# Nanobody substitutions at a loop site on a PfkB family carbohydrate kinase

This site on a bacterial PfkB family carbohydrate kinase mixes branched hydrophobic side chains with charged groups and exposed backbone. A binder must cover the nonpolar surface while leaving the polar atoms either hydrogen-bonded or open to water. All structures and outcomes here are computed rather than measured, with each effect judged by comparing predicted interfaces.

Target sequence: MKVLNVGSLNIDHTYQLERIVAPGETITSKQMSVYAGGKGLNQSIAIARAGIEVYHAGKIGIDGQFLIELCNDSGVNSTFIETGVIPTGNAIIQVTSQGQNSIILYPGANRSLDKAWMTKF

Starting nanobody sequence: QVQLQESGGGLVQAGGSLRLSCAASGNTSSIETMGWYRQAPGKEREFVAGIFGFITAYADSVKGRFTISRDNAKNTVYLQMNSLKPEDTAVYYCAADVRGPNDPYWGQGTQVTVSS

In silico complex, binder last:
Amino acid sequence: MKVLNVGSLNIDHTYQLERIVAPGETITSKQMSVYAGGKGLNQSIAIARAGIEVYHAGKIGIDGQFLIELCNDSGVNSTFIETGVIPTGNAIIQVTSQGQNSIILYPGANRSLDKAWMTKF
Amino acid sequence: QVQLQESGGGLVQAGGSLRLSCAASGNTSSIETMGWYRQAPGKEREFVAGIFGFITAYADSVKGRFTISRDNAKNTVYLQMNSLKPEDTAVYYCAADVRGPNDPYWGQGTQVTVSS
């Protein structure tokens, strides 16, 4: 069985904090990490880990080439991931030790995943 | 306000080479990414190659044959096209992305024709 999964790919910048920053405040993070993200990409990886042949269709920027490498390493076929000059979608994620989070999203190349583009598949 | 000017297109026989240039002018300090797209008659515009800092990316159809490079002092990006095939025949467009909500800036394009 082959699956074509269409969806977002993100670069997630995750900051570990004591608390979510308030307006006008400056706080120091304990750690910053960069992860592959995006609801669409996470679904494709889960499908591949279940042993199902999966293709991911989506859009990234030049800054997102490591997401192609992750697909290859995870068994997700990246043939339908298009690269362009618009930056990869990205998130700034604040996470506290108490499990609170806040997320700022820049859709980037994901904003081009429209109905016209999807008719190719 | 960024303007892009392509040059270097032309007619070449299969197996030949061309080098495209794209010079940026105007508010060039805002440019994050530069790249090349192409559009053959009756087809959609497709990504060819791009450069962001030290990172480059290529369409699968051109990997190993095309090389993108950038001269930051001149705000110019180059596309070295080797081992050209008739399938490479297209109008080649330079594109530049800037920080902000706006769509990329586009050049007017330069024709590349590869004869058999």

Numbering runs sequentially along each chain, without an antibody scheme. In the starting model, the nanobody's three binding loops (CDR1 to CDR3) and part of its framework surround target Ile62 and Val85. Each design is built from and compared with the parent sequence, meaning the best design up to that point.

## CDR3 and the edge near target Arg111

G100W/P101E alters binder Gly100, whose backbone hydrogen-bonds to target Tyr106, and binder Pro101, which grazes target Arg111. Predicted binding is essentially unchanged, and the parent sequence is kept. Neither new residue holds a steady contact, and binder Asp97 and Pro104 lose their packing against target Val85. The bond to Tyr106 therefore appears dispensable.

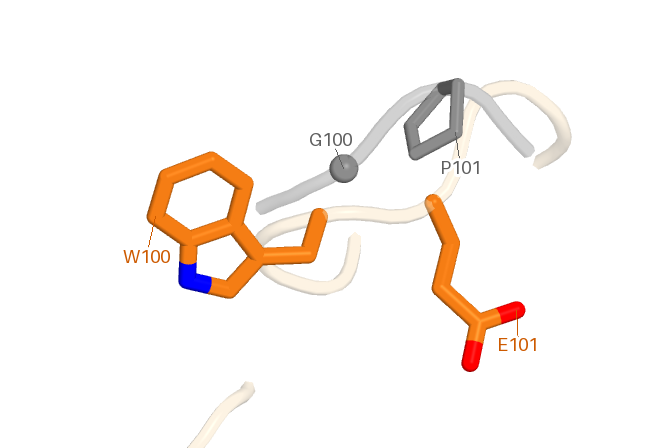
G100W/P101E is shown with old side chains in gray and new ones in orange; target residues, blue in the close-ups, are too distant to be drawn here. Only one of the repeated predictions is pictured each time, with dashes for its possible hydrogen bonds; the discussion ignores those that don't recur across predictions.

D103L replaces binder Asp103, which lies at the limit of contact with target Arg111. Predicted binding is much weaker, and the nanobody can no longer be placed reliably. The aspartate may supply electrostatic attraction or support the loop's shape, but so faint a contact does not explain the size of the loss.

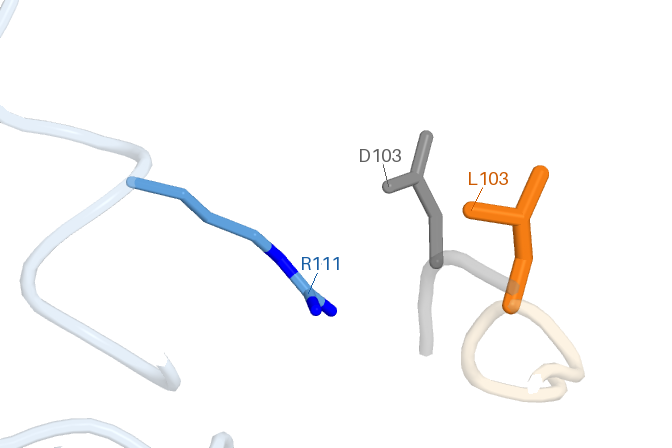
D103L is shown with target Arg111.

## CDR2 and CDR3 around target Ile62 and Val85

A57H/P104W enlarges binder Ala57, which rests against target Ile62 and Gln65, and binder Pro104, which lies on target Val85 and Ile86. The pair is expected to reduce affinity sharply. No dependable binding mode emerges. Either ring could crowd a space suited to a compact residue.

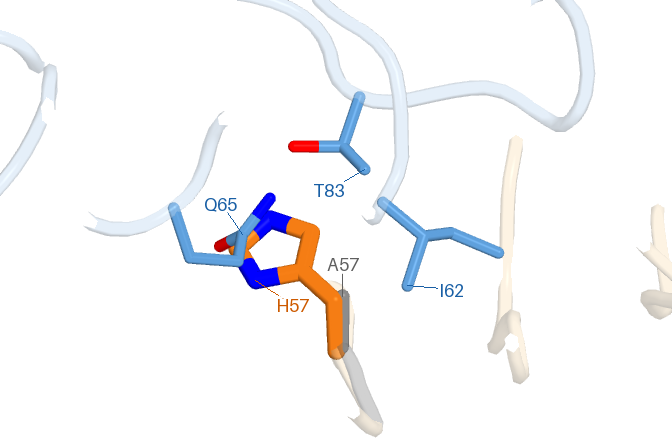
A57H is overlaid on the parent pose with target Ile62, Gln65 and Thr83.

G50V/I55R changes two binder residues facing target Ile62: Gly50 just reaches it, while Ile55 packs against it. The predicted effect is strongly negative, leaving the binding orientation uncertain. Valine may not fit where glycine sits, and arginine brings charge to a nonpolar contact, but the two effects cannot be separated.

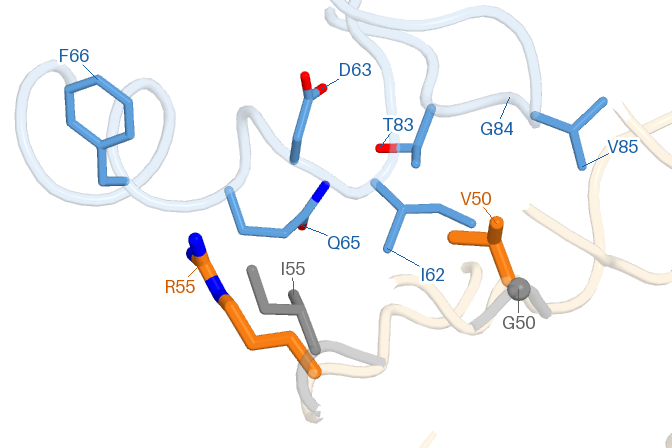
G50V/I55R is overlaid on the parent pose among target residues including Ile62, Asp63 and Gln65.

In G50T/A57T, threonine replaces both binder Gly50, at the fringe of target Ile62, and binder Ala57, which contacts target Ile62 and Gln65. This design is predicted to destabilize the complex severely, and its contacts cannot be assigned. Both positions gain a branched side chain, suggesting that at least one has little room to spare.

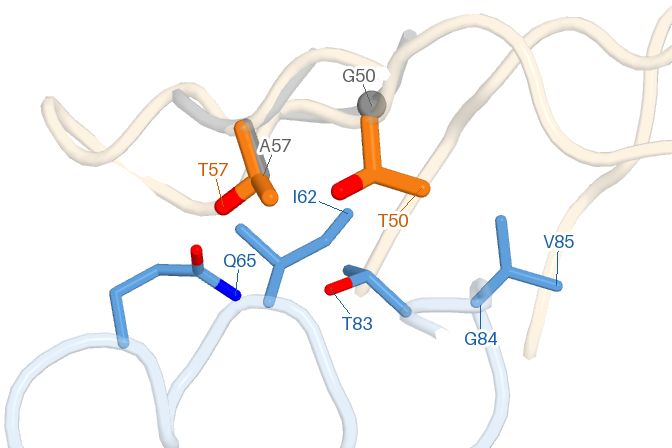
G50T/A57T is overlaid on the parent pose near target Ile62, Gln65 and Thr83.

I51V/P104F shortens binder Ile51, which brushes target Ile62, and replaces binder Pro104 over target Val85 and Ile86. Predicted binding is greatly reduced, with no well-defined complex. Losing proline could loosen CDR3, although a smaller residue at position 51 could also disturb the nanobody's own packing.

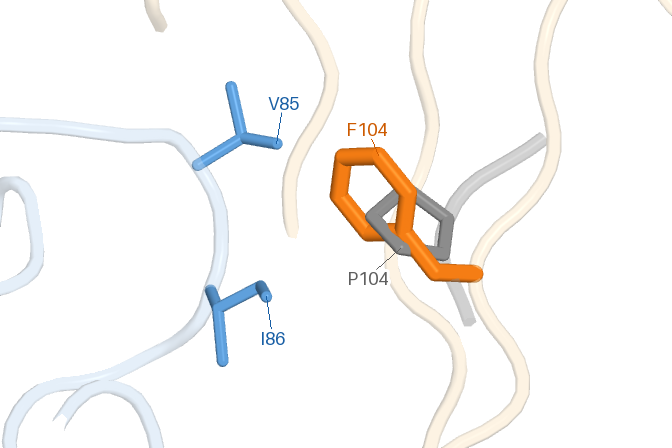
P104F is shown with target Val85 and Ile86.

## The loops over target Val85 and its flanks

T33M lengthens binder Thr33, a CDR1 residue that packs against both target Ile62 and Val85. This substitution alone makes predicted binding far weaker. The model finds no convincing placement, plausibly because methionine, though hydrophobic, is too long for the space or lacks threonine's hydroxyl.

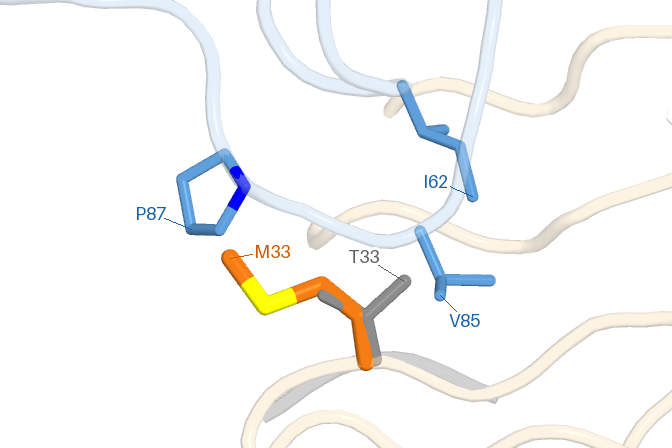
T33M is overlaid on the parent pose with target Ile62, Val85 and Pro87.

I51M/P104S exchanges binder Ile51, in marginal contact with target Ile62, and binder Pro104, which covers target Val85 and Ile86. A large drop in affinity is expected, and the bound geometry is unresolved. Small polar and large aromatic replacements for Pro104 have now both accompanied losses. This suggests a role for proline's rigid ring, though no design isolates it.

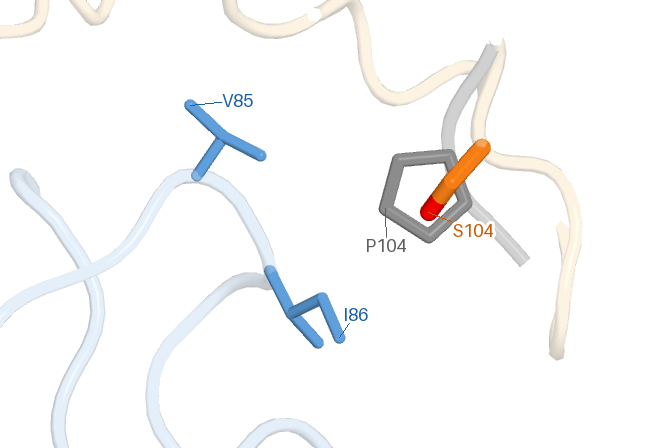
P104S is overlaid on the parent pose with target Val85 and Ile86.

T56I/D97E modifies binder Thr56, which skims target Ile62 and Gln65, and binder Asp97, which leans on target Val85. The predicted effect is about neutral, so neither substitution is retained. Binder Glu97 spans target Val85, Ile86 and Pro87, while Ile56 only grazes target Ile62. Binder Thr33 also gains a hydrogen bond to the Val85 backbone, and binder Ile55 packs against target Asp63. The cost of shielding a carboxylate from water may offset these additions.

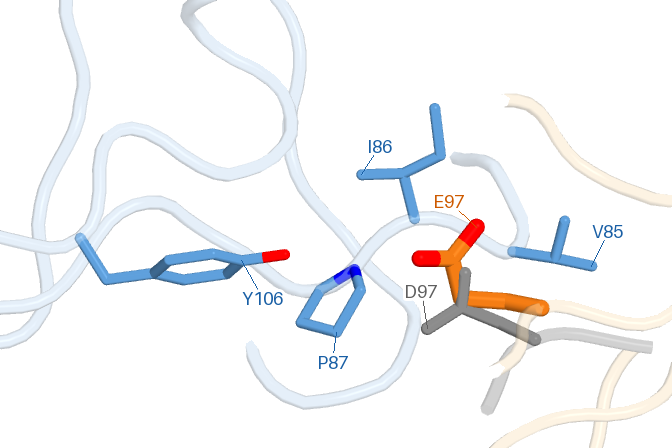
D97E is shown with target Val85, Ile86, Pro87 and Tyr106.

G35M/D97F adds hydrophobic bulk around target Val85, which binder Gly35 touches lightly and binder Asp97 more closely. The substitutions are predicted to destabilize the complex greatly, and no reliable interface remains. Glycine may leave a hollow for Val85 that methionine would fill, although phenylalanine could also interfere.

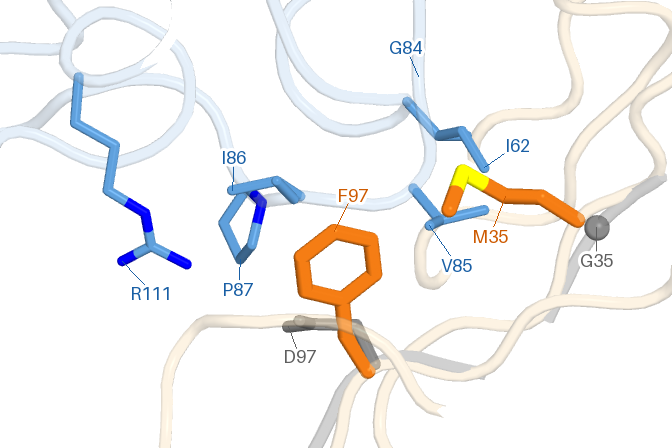
G35M/D97F is overlaid on the parent pose among target residues including Val85, Ile86 and Pro87.

N102D/D103Y changes binder Asn102 and Asp103, both just within reach of target Arg111. Predicted binding is much reduced, and the nanobody's position becomes uncertain. As with D103L, position 103 loses its acid, and placing one next door apparently does not compensate.

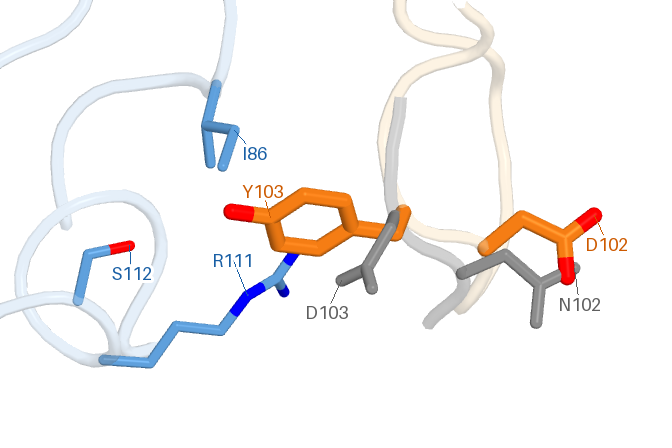
N102D/D103Y is overlaid on the parent pose with target Ile86, Arg111 and Ser112.

G35L/D103E replaces binder Gly35 and Asp103, which make glancing contacts with target Val85 and Arg111, respectively. Predicted binding is weaker, again without a trustworthy bound structure. Since the negative charge is preserved, crowding by leucine or the extra length of glutamate may be responsible.

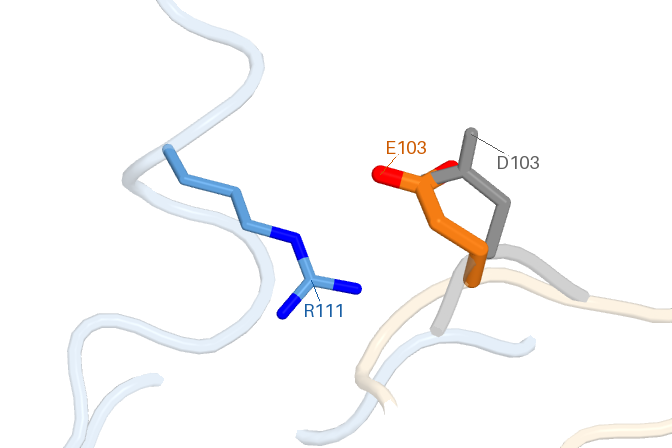
D103E is overlaid on the parent pose with target Arg111.

F52P/G100Q alters binder Phe52, which lies against target Ile62 and Asp63, and binder Gly100, the backbone partner of target Tyr106. The predicted effect is large and negative, and the new contacts cannot be determined. Because position 100 tolerates tryptophan in G100W/P101E, distortion of CDR2 by proline is the likelier cause.

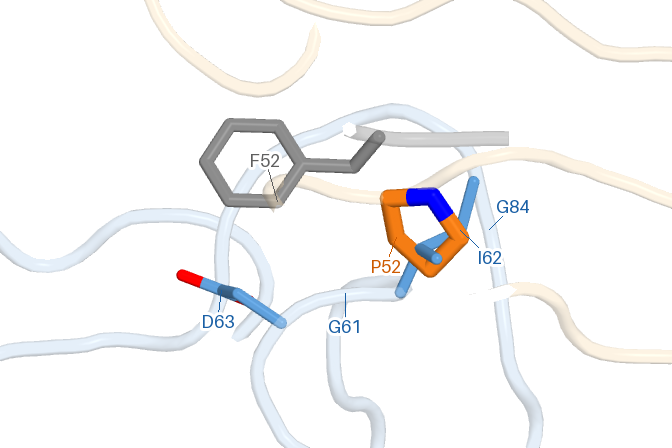
F52P is overlaid on the parent pose with target Gly61, Ile62, Asp63 and Gly84.

T33H puts an imidazole ring where binder Thr33 meets target Ile62 and Val85. It is expected to reduce affinity substantially, and yields no settled binding mode. Histidine and methionine differ chemically but are both larger than threonine, which points to a size limit here.

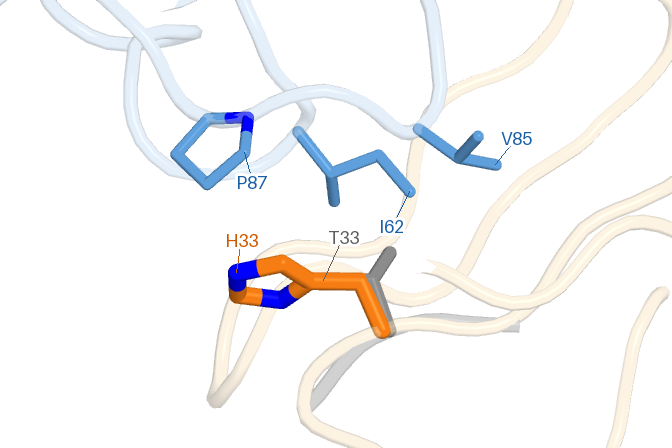
T33H is overlaid on the parent pose with target Ile62, Val85 and Pro87.

## The rim at target Asp63 and Pro87

E32Q/I55K changes binder Glu32, which has no persistent target contact, and binder Ile55, which sits against target Ile62. Predicted binding is stronger, and this design becomes the parent sequence. Gln32 brushes target Pro87, and Lys55 lightly touches target Ile62 and Asp63. Binder Thr33 trades its packing on Ile62 for a hydrogen bond to the target Val85 backbone, while binder Gly100 loses its bond to target Tyr106. Both substitutions make the nanobody more positive, which may suit the acidic Asp63, but neither can be credited alone.

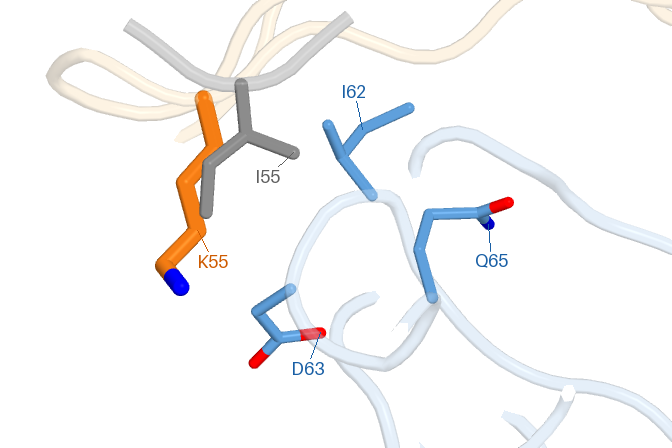
I55K is shown with target Ile62, Asp63 and Gln65.

F52M swaps the aromatic ring of binder Phe52, in contact with target Ile62 and Asp63, for a thioether chain. The substitution is expected to enhance affinity and is carried forward with E32Q/I55K. Met52 keeps both contacts and adds target Pro87. Its flexible side chain probably follows this uneven surface better than the rings of phenylalanine or proline.

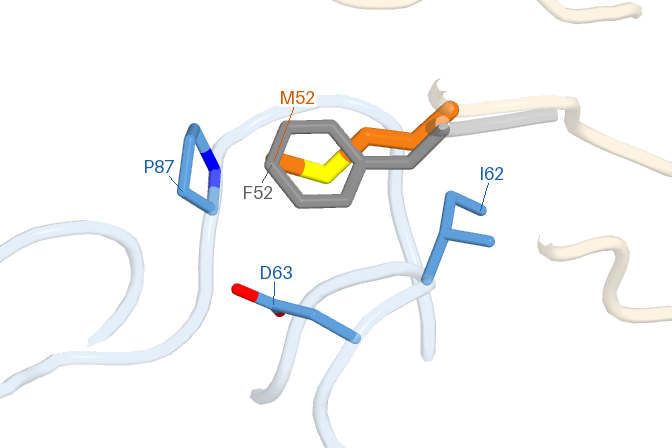
F52M is shown with target Ile62, Asp63 and Pro87.

## The backbone and side chain of target Val85

T33R/G35L replaces binder Thr33, which now both packs against target Val85 and hydrogen-bonds to its backbone, and binder Gly35, which grazes the same valine. Predicted binding is far weaker, so the parent sequence stands. No credible complex is obtained. Crowding is a reasonable inference, consistent with every earlier enlargement at either position.

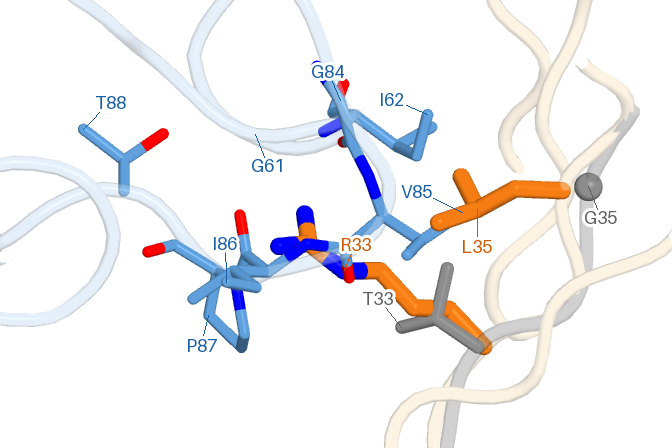
T33R/G35L is overlaid on the parent pose among target residues including Ile62, Val85 and Pro87.

T33S/D97H removes a methyl group from binder Thr33, beside target Val85, and replaces binder Asp97, which in this parent contacts target Val85 and Ile86. The pair is predicted to stabilize the complex and is retained. Ser33 keeps the backbone hydrogen bond but gives up packing on Val85, while His97 covers target Val85, Ile86 and Pro87. Glutamate reaches the same residues in T56I/D97E without a gain, so a largely uncharged ring may suit this nonpolar stretch better. The smaller serine may also contribute.

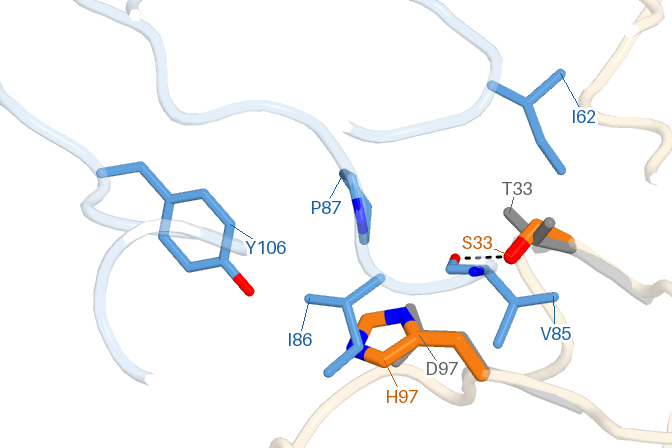
T33S/D97H is shown with target Ile62, Val85, Ile86, Pro87 and Tyr106.

## The interface as a whole

The best design overall carries E32Q/T33S/F52M/I55K/D97H. Its predicted binding is far stronger than that of the starting nanobody, and its interface is modelled with confidence.

Final nanobody sequence: QVQLQESGGGLVQAGGSLRLSCAASGNTSSIQSMGWYRQAPGKEREFVAGIMGFKTAYADSVKGRFTISRDNAKNTVYLQMNSLKPEDTAVYYCAAHVRGPNDPYWGQGTQVTVSS

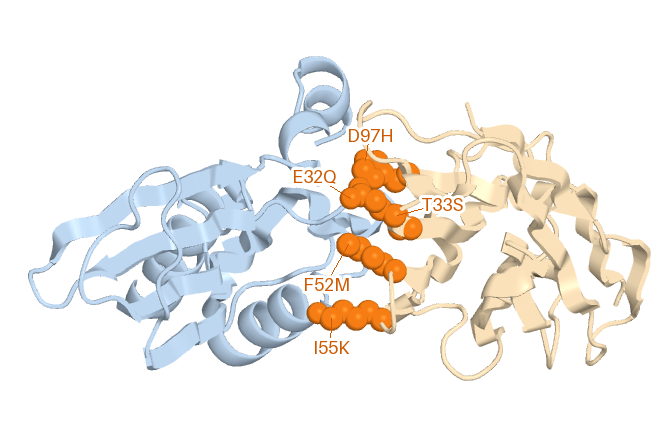
The final complex is shown with the target in pale blue, the binder in pale orange and the side chains that differ from the start as orange spheres.

The predictions favor a binder that satisfies both the backbone and the side chain of target Val85. Binder Ser33 and Tyr37 hydrogen-bond to the backbone, while binder Tyr37, Ala95, His97 and Pro104 pack around the residue. The framework also supplies Phe47 against target Thr83 and Gly84, and Glu44 in a salt bridge with target Lys120. Binder positions 37, 44, 47 and 95 are never varied, so their importance rests on modelled contacts alone.

On the binder, the predictions favor a small hydroxyl side chain at position 33 and a flexible hydrophobic one at 52, spanning target Ile62, Asp63 and Pro87. They also favor neutral Gln32, positive Lys55 against target Asp63, and His97 along target Val85 to Pro87, though each is supported only as part of a pair.

The clearest changes to avoid are larger side chains at binder position 33 and a hydrophobic replacement for binder Asp103. Paired substitutions also argue, less directly, against placing proline at 52, replacing Pro104, or enlarging Gly35, Gly50 and Ala57. These small binder residues probably leave the room that target Ile62 and Val85 need.